# Side-chain changes in a minibinder against the Algoriphagus ParE toxin

The starting design was a 73-residue minibinder that laid two helices against the ParE toxin of the Algoriphagus parDE type II toxin-antitoxin system. All structures and outcomes described here came from computational prediction, and none was measured at the bench.

Target sequence: MEFVWTYNASEEYIQILEYLEKKWSLRVANKFVQDVDEKLELLLTNYYTFQKVEEKKVQKFLINKHITLFYLVEGKKIVLLHFWNNSQDPNKLSL

Starting design: MEEEFSRRFERIKKAARRLLNRLEEEVEERLEAAKKGGDPERAEKEIESLVEDVESAVSRLFRLMMEALRQEQ

In silico complex, binder last:
Amino acid sequence: MEFVWTYNASEEYIQILEYLEKKWSLRVANKFVQDVDEKLELLLTNYYTFQKVEEKKVQKFLINKHITLFYLVEGKKIVLLHFWNNSQDPNKLSL
Amino acid sequence: MEEEFSRRFERIKKAARRLLNRLEEEVEERLEAAKKGGDPERAEKEIESLVEDVESAVSRLFRLMMEALRQEQ
């Protein structure tokens, strides 16, 4: 089971990282890095533990109180679609 | 395809440079504070933590670059 980072997810991750570093600090930016890594590991753990996965259906997973991950599962791949800042205009989210 | 990969590479490179520039600034601030009668041991610990934070972020950015390469194949 592997993660696949789409262009949109990668770009949004970098934008969030840069925003946090600029508006807050390196520590806050790195906390986001750690939150994402921790939650992706949790996502894998849940997959192996429960083994109930809806193929090709967009799902949500909260990274922290500010950031939501949108993903889907396709075969042995977890496809990361978007990192969404919860305070951002939801009308800009293309799903 | 070659233009899209080049843009992702430049984007990642720019983000890494910004993090390193910020690290330099914060390290200089801690060293200056220690020289002005601060706590050198605390400055050392804070600098070590800042370096670790930047290493983590840059490592993730590099992994995103490697993901982009794999997706081109």

On the binder's first helix, R8 rested against target Y7, while R11, R18 and R22 formed salt bridges along the target's acidic stripe of E11, E18 and E21. On the second helix, L50 and V54 met target L26, and L61 and L64 covered a hydrophobic patch formed by target W5, Y13, I14 and L17. Binder D53 hydrogen-bonded to target N30, and binder R60 paired with target D37. Each candidate was made from, and compared with, the best design so far, termed the incumbent.

## 1. K13L

K13L, in the first helix, was predicted to strengthen binding greatly. Neither lysine nor leucine made steady contact with the target, so the interface offered no explanation. Leucine favors helices and may have stabilized the binder's own fold. This candidate became the incumbent.

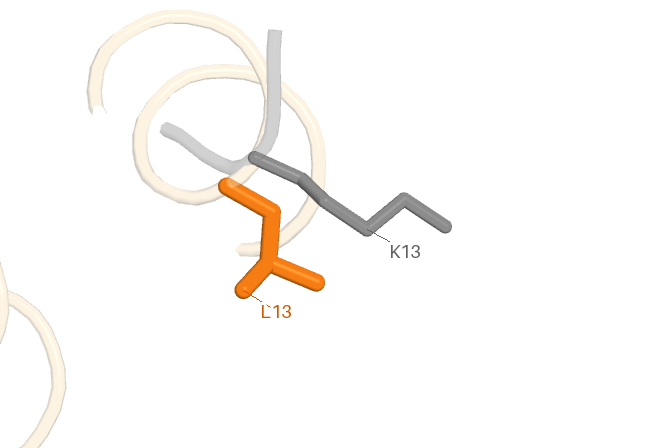
K13L, with no target residue near enough to draw; close-ups show the old side chain in gray, the new one in orange and target residues in blue. Dashes in these pictures mark polar contacts in a single prediction; a bond that most other predictions lack is treated as absent in the text.

## 2. R8H/E67D

The pair R8H/E67D was predicted to strengthen binding. In the first helix, R8 had lain against target Y7 and hydrogen-bonded to S10 and the W5 backbone. H8 contacted Y7 and S10 and hydrogen-bonded to target E11, suggesting that a compact polar ring suited this site. In the second helix, the shorter D67 largely withdrew from target W5. Salt bridges to target D37 and E2 were lost elsewhere, while binder I12 and L64 gained contact with target I14. This comparison could not apportion the credit, and both mutations were carried forward.

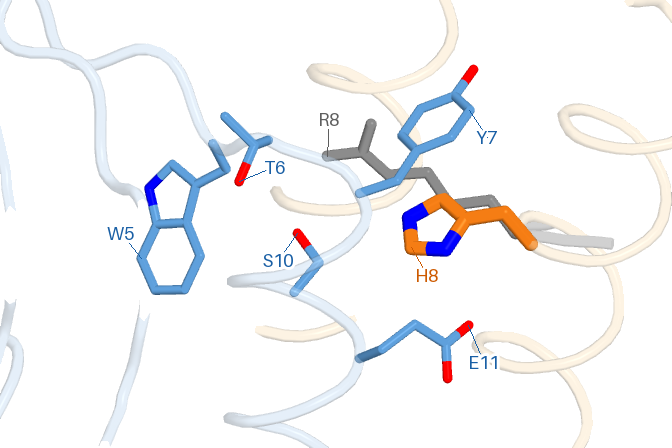
R8H beside target W5, Y7, S10 and E11.

## 3. R11A

Predicted binding weakened with R11A. This first-helix arginine had lain across target E11 and I14 and formed salt bridges with E11 and E18, whereas alanine only grazed I14 and E18. The site probably needed both the reach and the positive charge of arginine, which was retained.

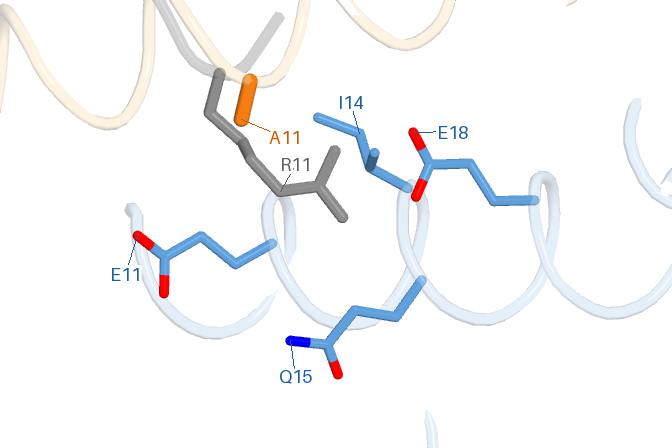
R11A with target E11, I14, Q15 and E18.

## 4. Q71L

Q71L left predicted binding essentially unchanged. Near the end of the second helix, glutamine had touched target V4 and hydrogen-bonded to the backbone of W5. The leucine side chain could not make that bond and settled against target Y7 instead. The exchange appeared roughly even, and the incumbent stood.

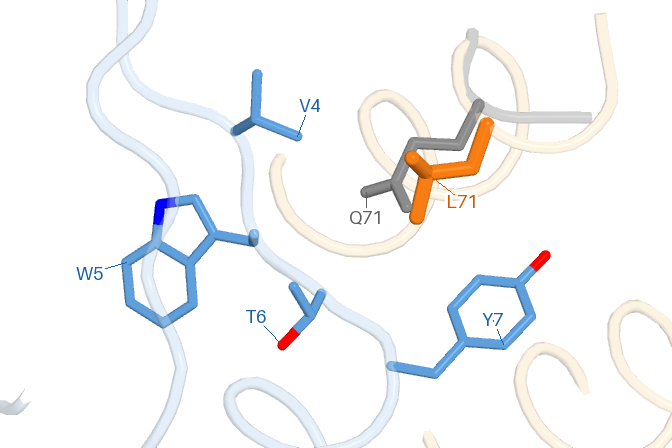
Q71L next to target V4, W5, T6 and Y7.

## 5. R60W

The R60W candidate was predicted to bind more weakly. From the second helix, arginine had rested on target W5 and Y13 while forming a salt bridge with D37. Tryptophan contacted W5, V33 and D37, but lost Y13 and offered the aspartate no countercharge. Hydrophobic bulk seemed a poor substitute for that ion pair, and R60 was kept.

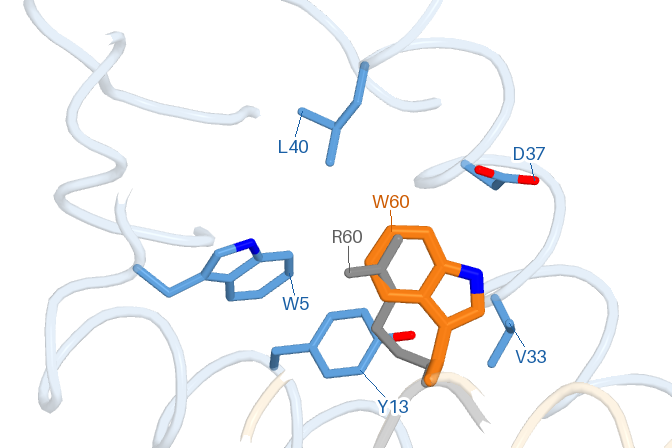
R60W among target W5, Y13, V33 and D37.

## 6. R22V

R22V made no appreciable difference to predicted binding. Valine preserved this first-helix position's contacts with target E21 and L26 but gave up the salt bridge to E21. That ion pair apparently contributed little, perhaps because water competed for it. The mutation was not adopted.

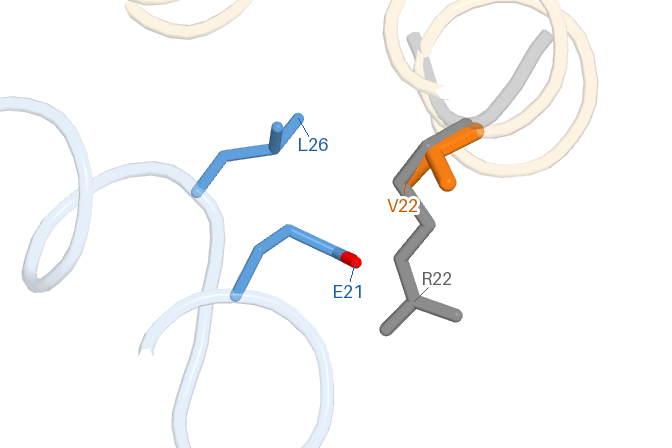
R22V facing target E21 and L26.

## 7. H8Q/L64R

Together, H8Q/L64R were predicted to weaken binding severely. The complex could not be modelled with confidence, so no new contacts could be assigned. Binder H8 had engaged target Y7, S10 and E11, and L64 had covered W5, Y13 and I14. Placing a charge on that hydrophobic patch was a plausible cause, but so was losing the histidine ring. Both mutations were discarded.

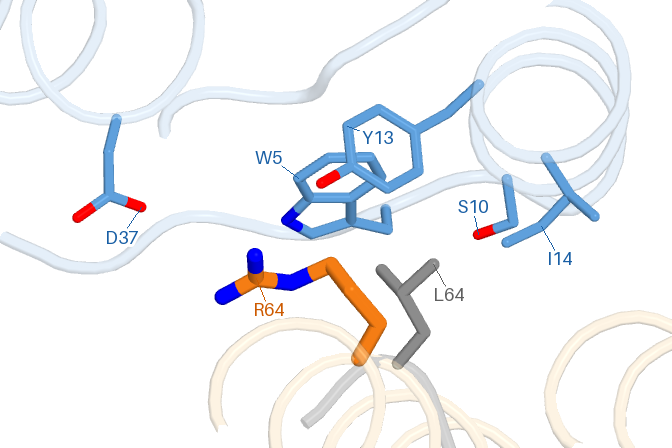
L64R with target W5, S10, Y13, I14 and D37.

## 8. R11H/L61W

A large loss of predicted binding followed R11H/L61W, and the binder's placement was too uncertain to interpret. Histidine, shorter and mostly neutral, was unlikely to reproduce the salt bridges from R11 to target E11 and E18. Tryptophan may have overfilled the space that L61, on the second helix, occupied against target I14 and L17. The effects could not be separated, and neither mutation was kept.

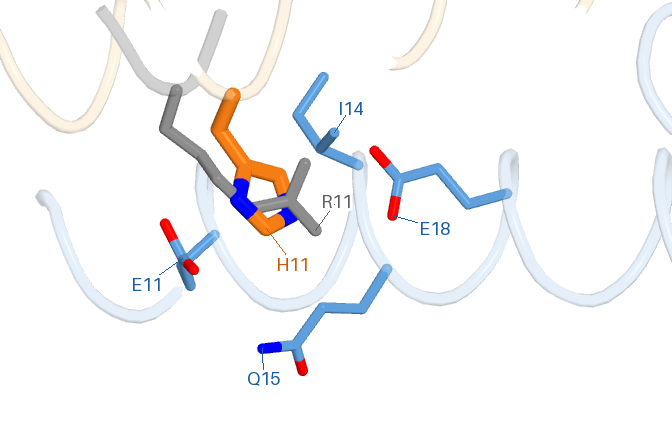
R11H near target E11, I14, Q15 and E18.

## 9. L23Q

L23Q was predicted to weaken binding sharply. Leucine and glutamine alike only brushed target L26, so the contacts did not account for the result. This first-helix leucine may have supported packing between the binder's helices, which a polar amide would disturb. The incumbent kept L23.

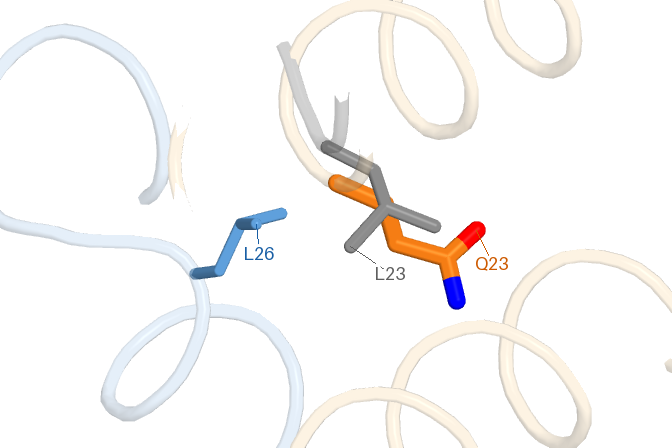
L23Q alongside target L26.

## 10. E4K/L23A

With E4K/L23A, binding was predicted to weaken. Near the start of the first helix, K4 kept the glutamate's contact with target Y7 and added a hydrogen bond to it through the backbone. A23, like leucine, scarcely reached target L26. Elsewhere, binder D53 lost its salt bridge to target R27 and its hydrogen bond to N30, bonding to Q34 instead. Reduced internal packing at position 23 would fit the preceding candidate, although the charge reversal could also have contributed. The pair was rejected.

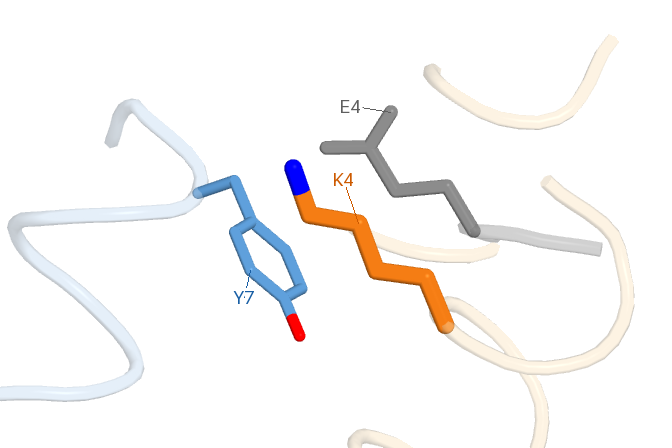
E4K against target Y7.

## 11. R18Q/E72K

Predicted binding stayed about level with R18Q/E72K. Binder R18 had formed a salt bridge with target E18 but also sat near the like-charged K22, and E72, by the C-terminus, had hydrogen-bonded to target Y7. Neither replacement held a steady contact. Relief of the repulsion may have offset the losses, or both contacts may have been minor. The incumbent remained.

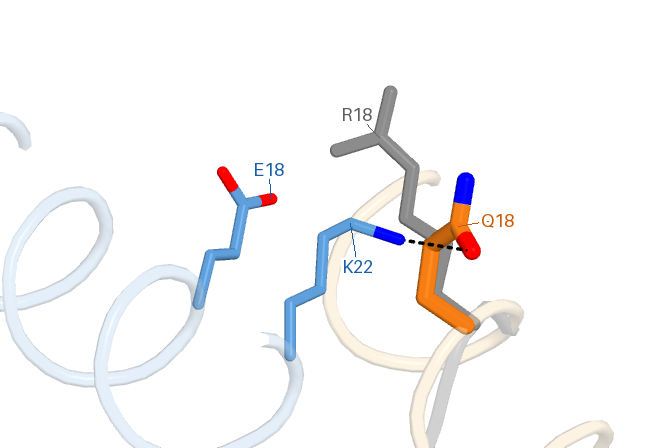
R18Q with target E18 and K22.

## 12. H8R

The reversion H8R was predicted to weaken binding substantially. Arginine still lay against target Y7 and hydrogen-bonded to S10, but the histidine's bond to E11 disappeared, as did the distant salt bridge between binder D53 and target R27. Because D67 remained, this candidate isolated position 8 and showed that histidine was preferred in this background, perhaps for its closer fit. H8 stayed.

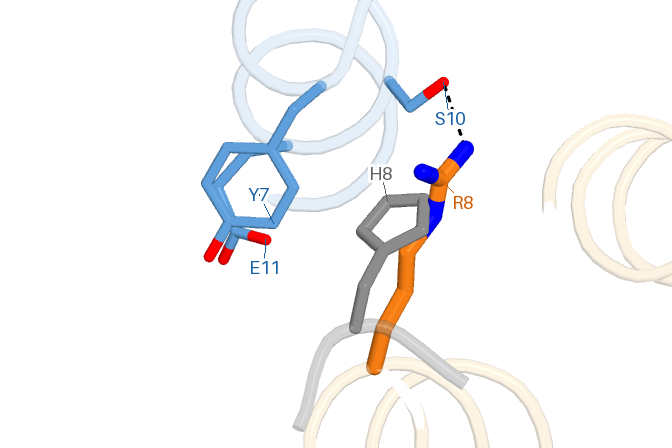
H8R beside target Y7, S10 and E11.

## 13. E4D

Shortening the side chain through E4D weakened predicted binding. Aspartate kept the charge but hardly reached target Y7, on which glutamate had rested. Binder L50 also lost target L26, and D53 lost R27. Reduced reach or aspartate's lower helix propensity may have been responsible, and E4 was retained.

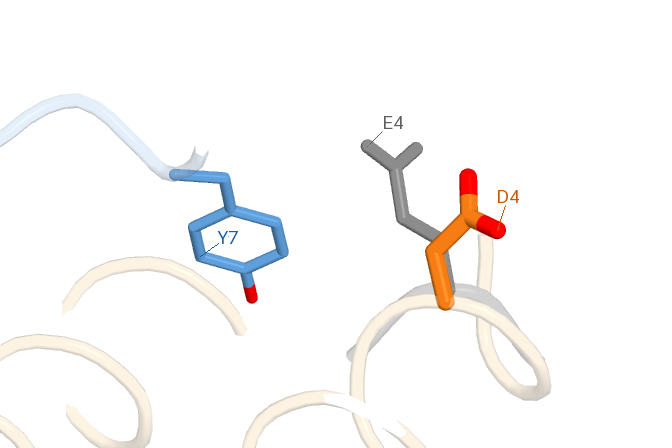
E4D next to target Y7.

## 14. A57I

A57I was predicted to strengthen binding. Midway along the second helix, alanine had made only glancing contact with target N30 and V33. Isoleucine packed against L17, A29, N30 and V33, apparently filling a largely hydrophobic hollow. Nearby, binder D53 gained contact with target L26, S56 with N30 and R60 with V33, although I12 lost I14. The candidate became the new incumbent.

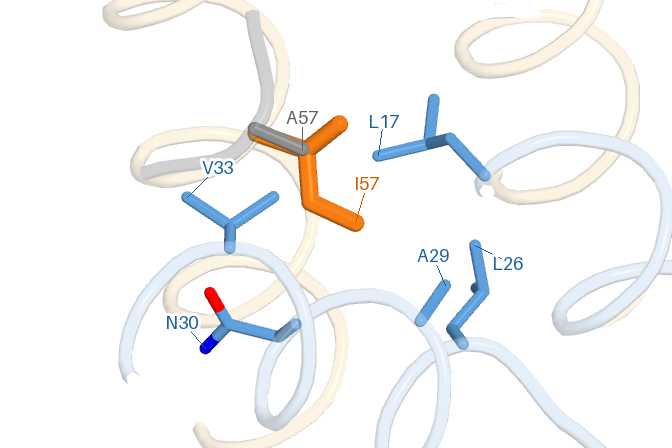
A57I among target L17, L26, A29, N30 and V33.

## 15. F5L

F5L had little effect on predicted binding. Both side chains, early in the first helix, made only marginal contact with target Y7. The aromatic ring therefore seemed dispensable, but leucine offered no advantage and was not adopted.

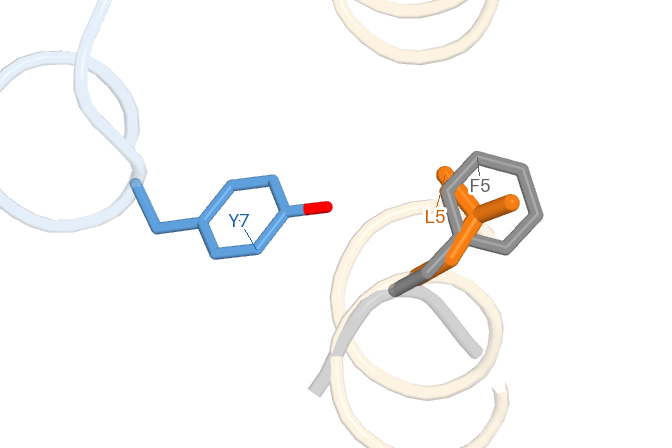
F5L near target Y7.

## 16. A15T

For A15T, predicted binding was much the same as the incumbent's. Alanine, on the first helix, had only skimmed target I14 and E18, whereas threonine packed against both and hydrogen-bonded to E18. Binder R11, however, lost its packing against target E11. That loss, or threonine's poorer helix propensity, may have cancelled the gain, and A15 was kept.

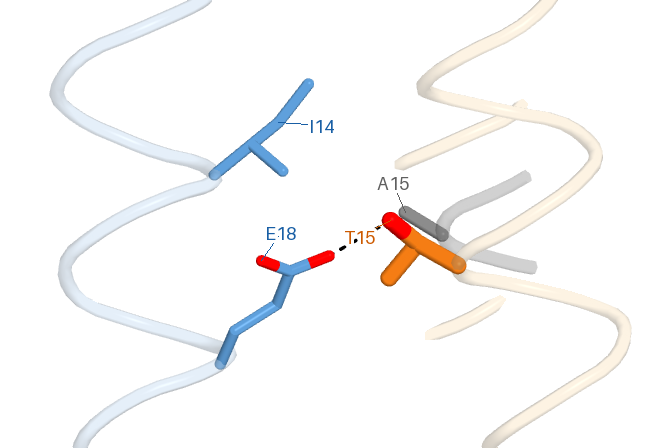
A15T with target I14 and E18.

## The final design and what the target favors

The best design was candidate 14, carrying R8H/K13L/A57I/E67D. Its interface was modelled with confidence, and it was predicted to bind far more strongly than the starting design.

Final design: MEEEFSRHFERILKAARRLLNRLEEEVEERLEAAKKGGDPERAEKEIESLVEDVESIVSRLFRLMMDALRQEQ

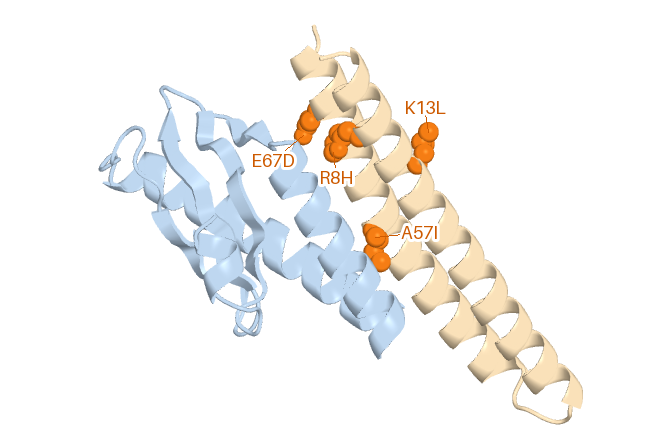
The whole final complex, with the target in pale blue, the binder in pale orange and side chains that differ from the start as orange spheres.

The predictions favored a hydrophobic second-helix face, with isoleucine at binder position 57 filling the space among target L17, A29, N30 and V33. Leucines at 61 and 64 covered target I14, W5 and Y13. Bulk or charge at these leucines appeared risky, although each was tested only alongside another mutation.

Around this face, the predictions favored arginine at binder position 11 for target E11 and E18, arginine at 60 for D37, and histidine at 8 and glutamate at 4 beside Y7. Binder D53, never mutated, engaged target R27 and N30. Leucine was also preferred at binder positions 13 and 23, possibly for the fold, since neither made much contact with the target.

The changes tried at binder positions 5, 15, 18, 22, 71 and 72 were tolerated without predicted gain. The predictions argued against removing the charge at 11 or 60, shortening the side chain at 4, restoring arginine at 8, or making position 23 polar.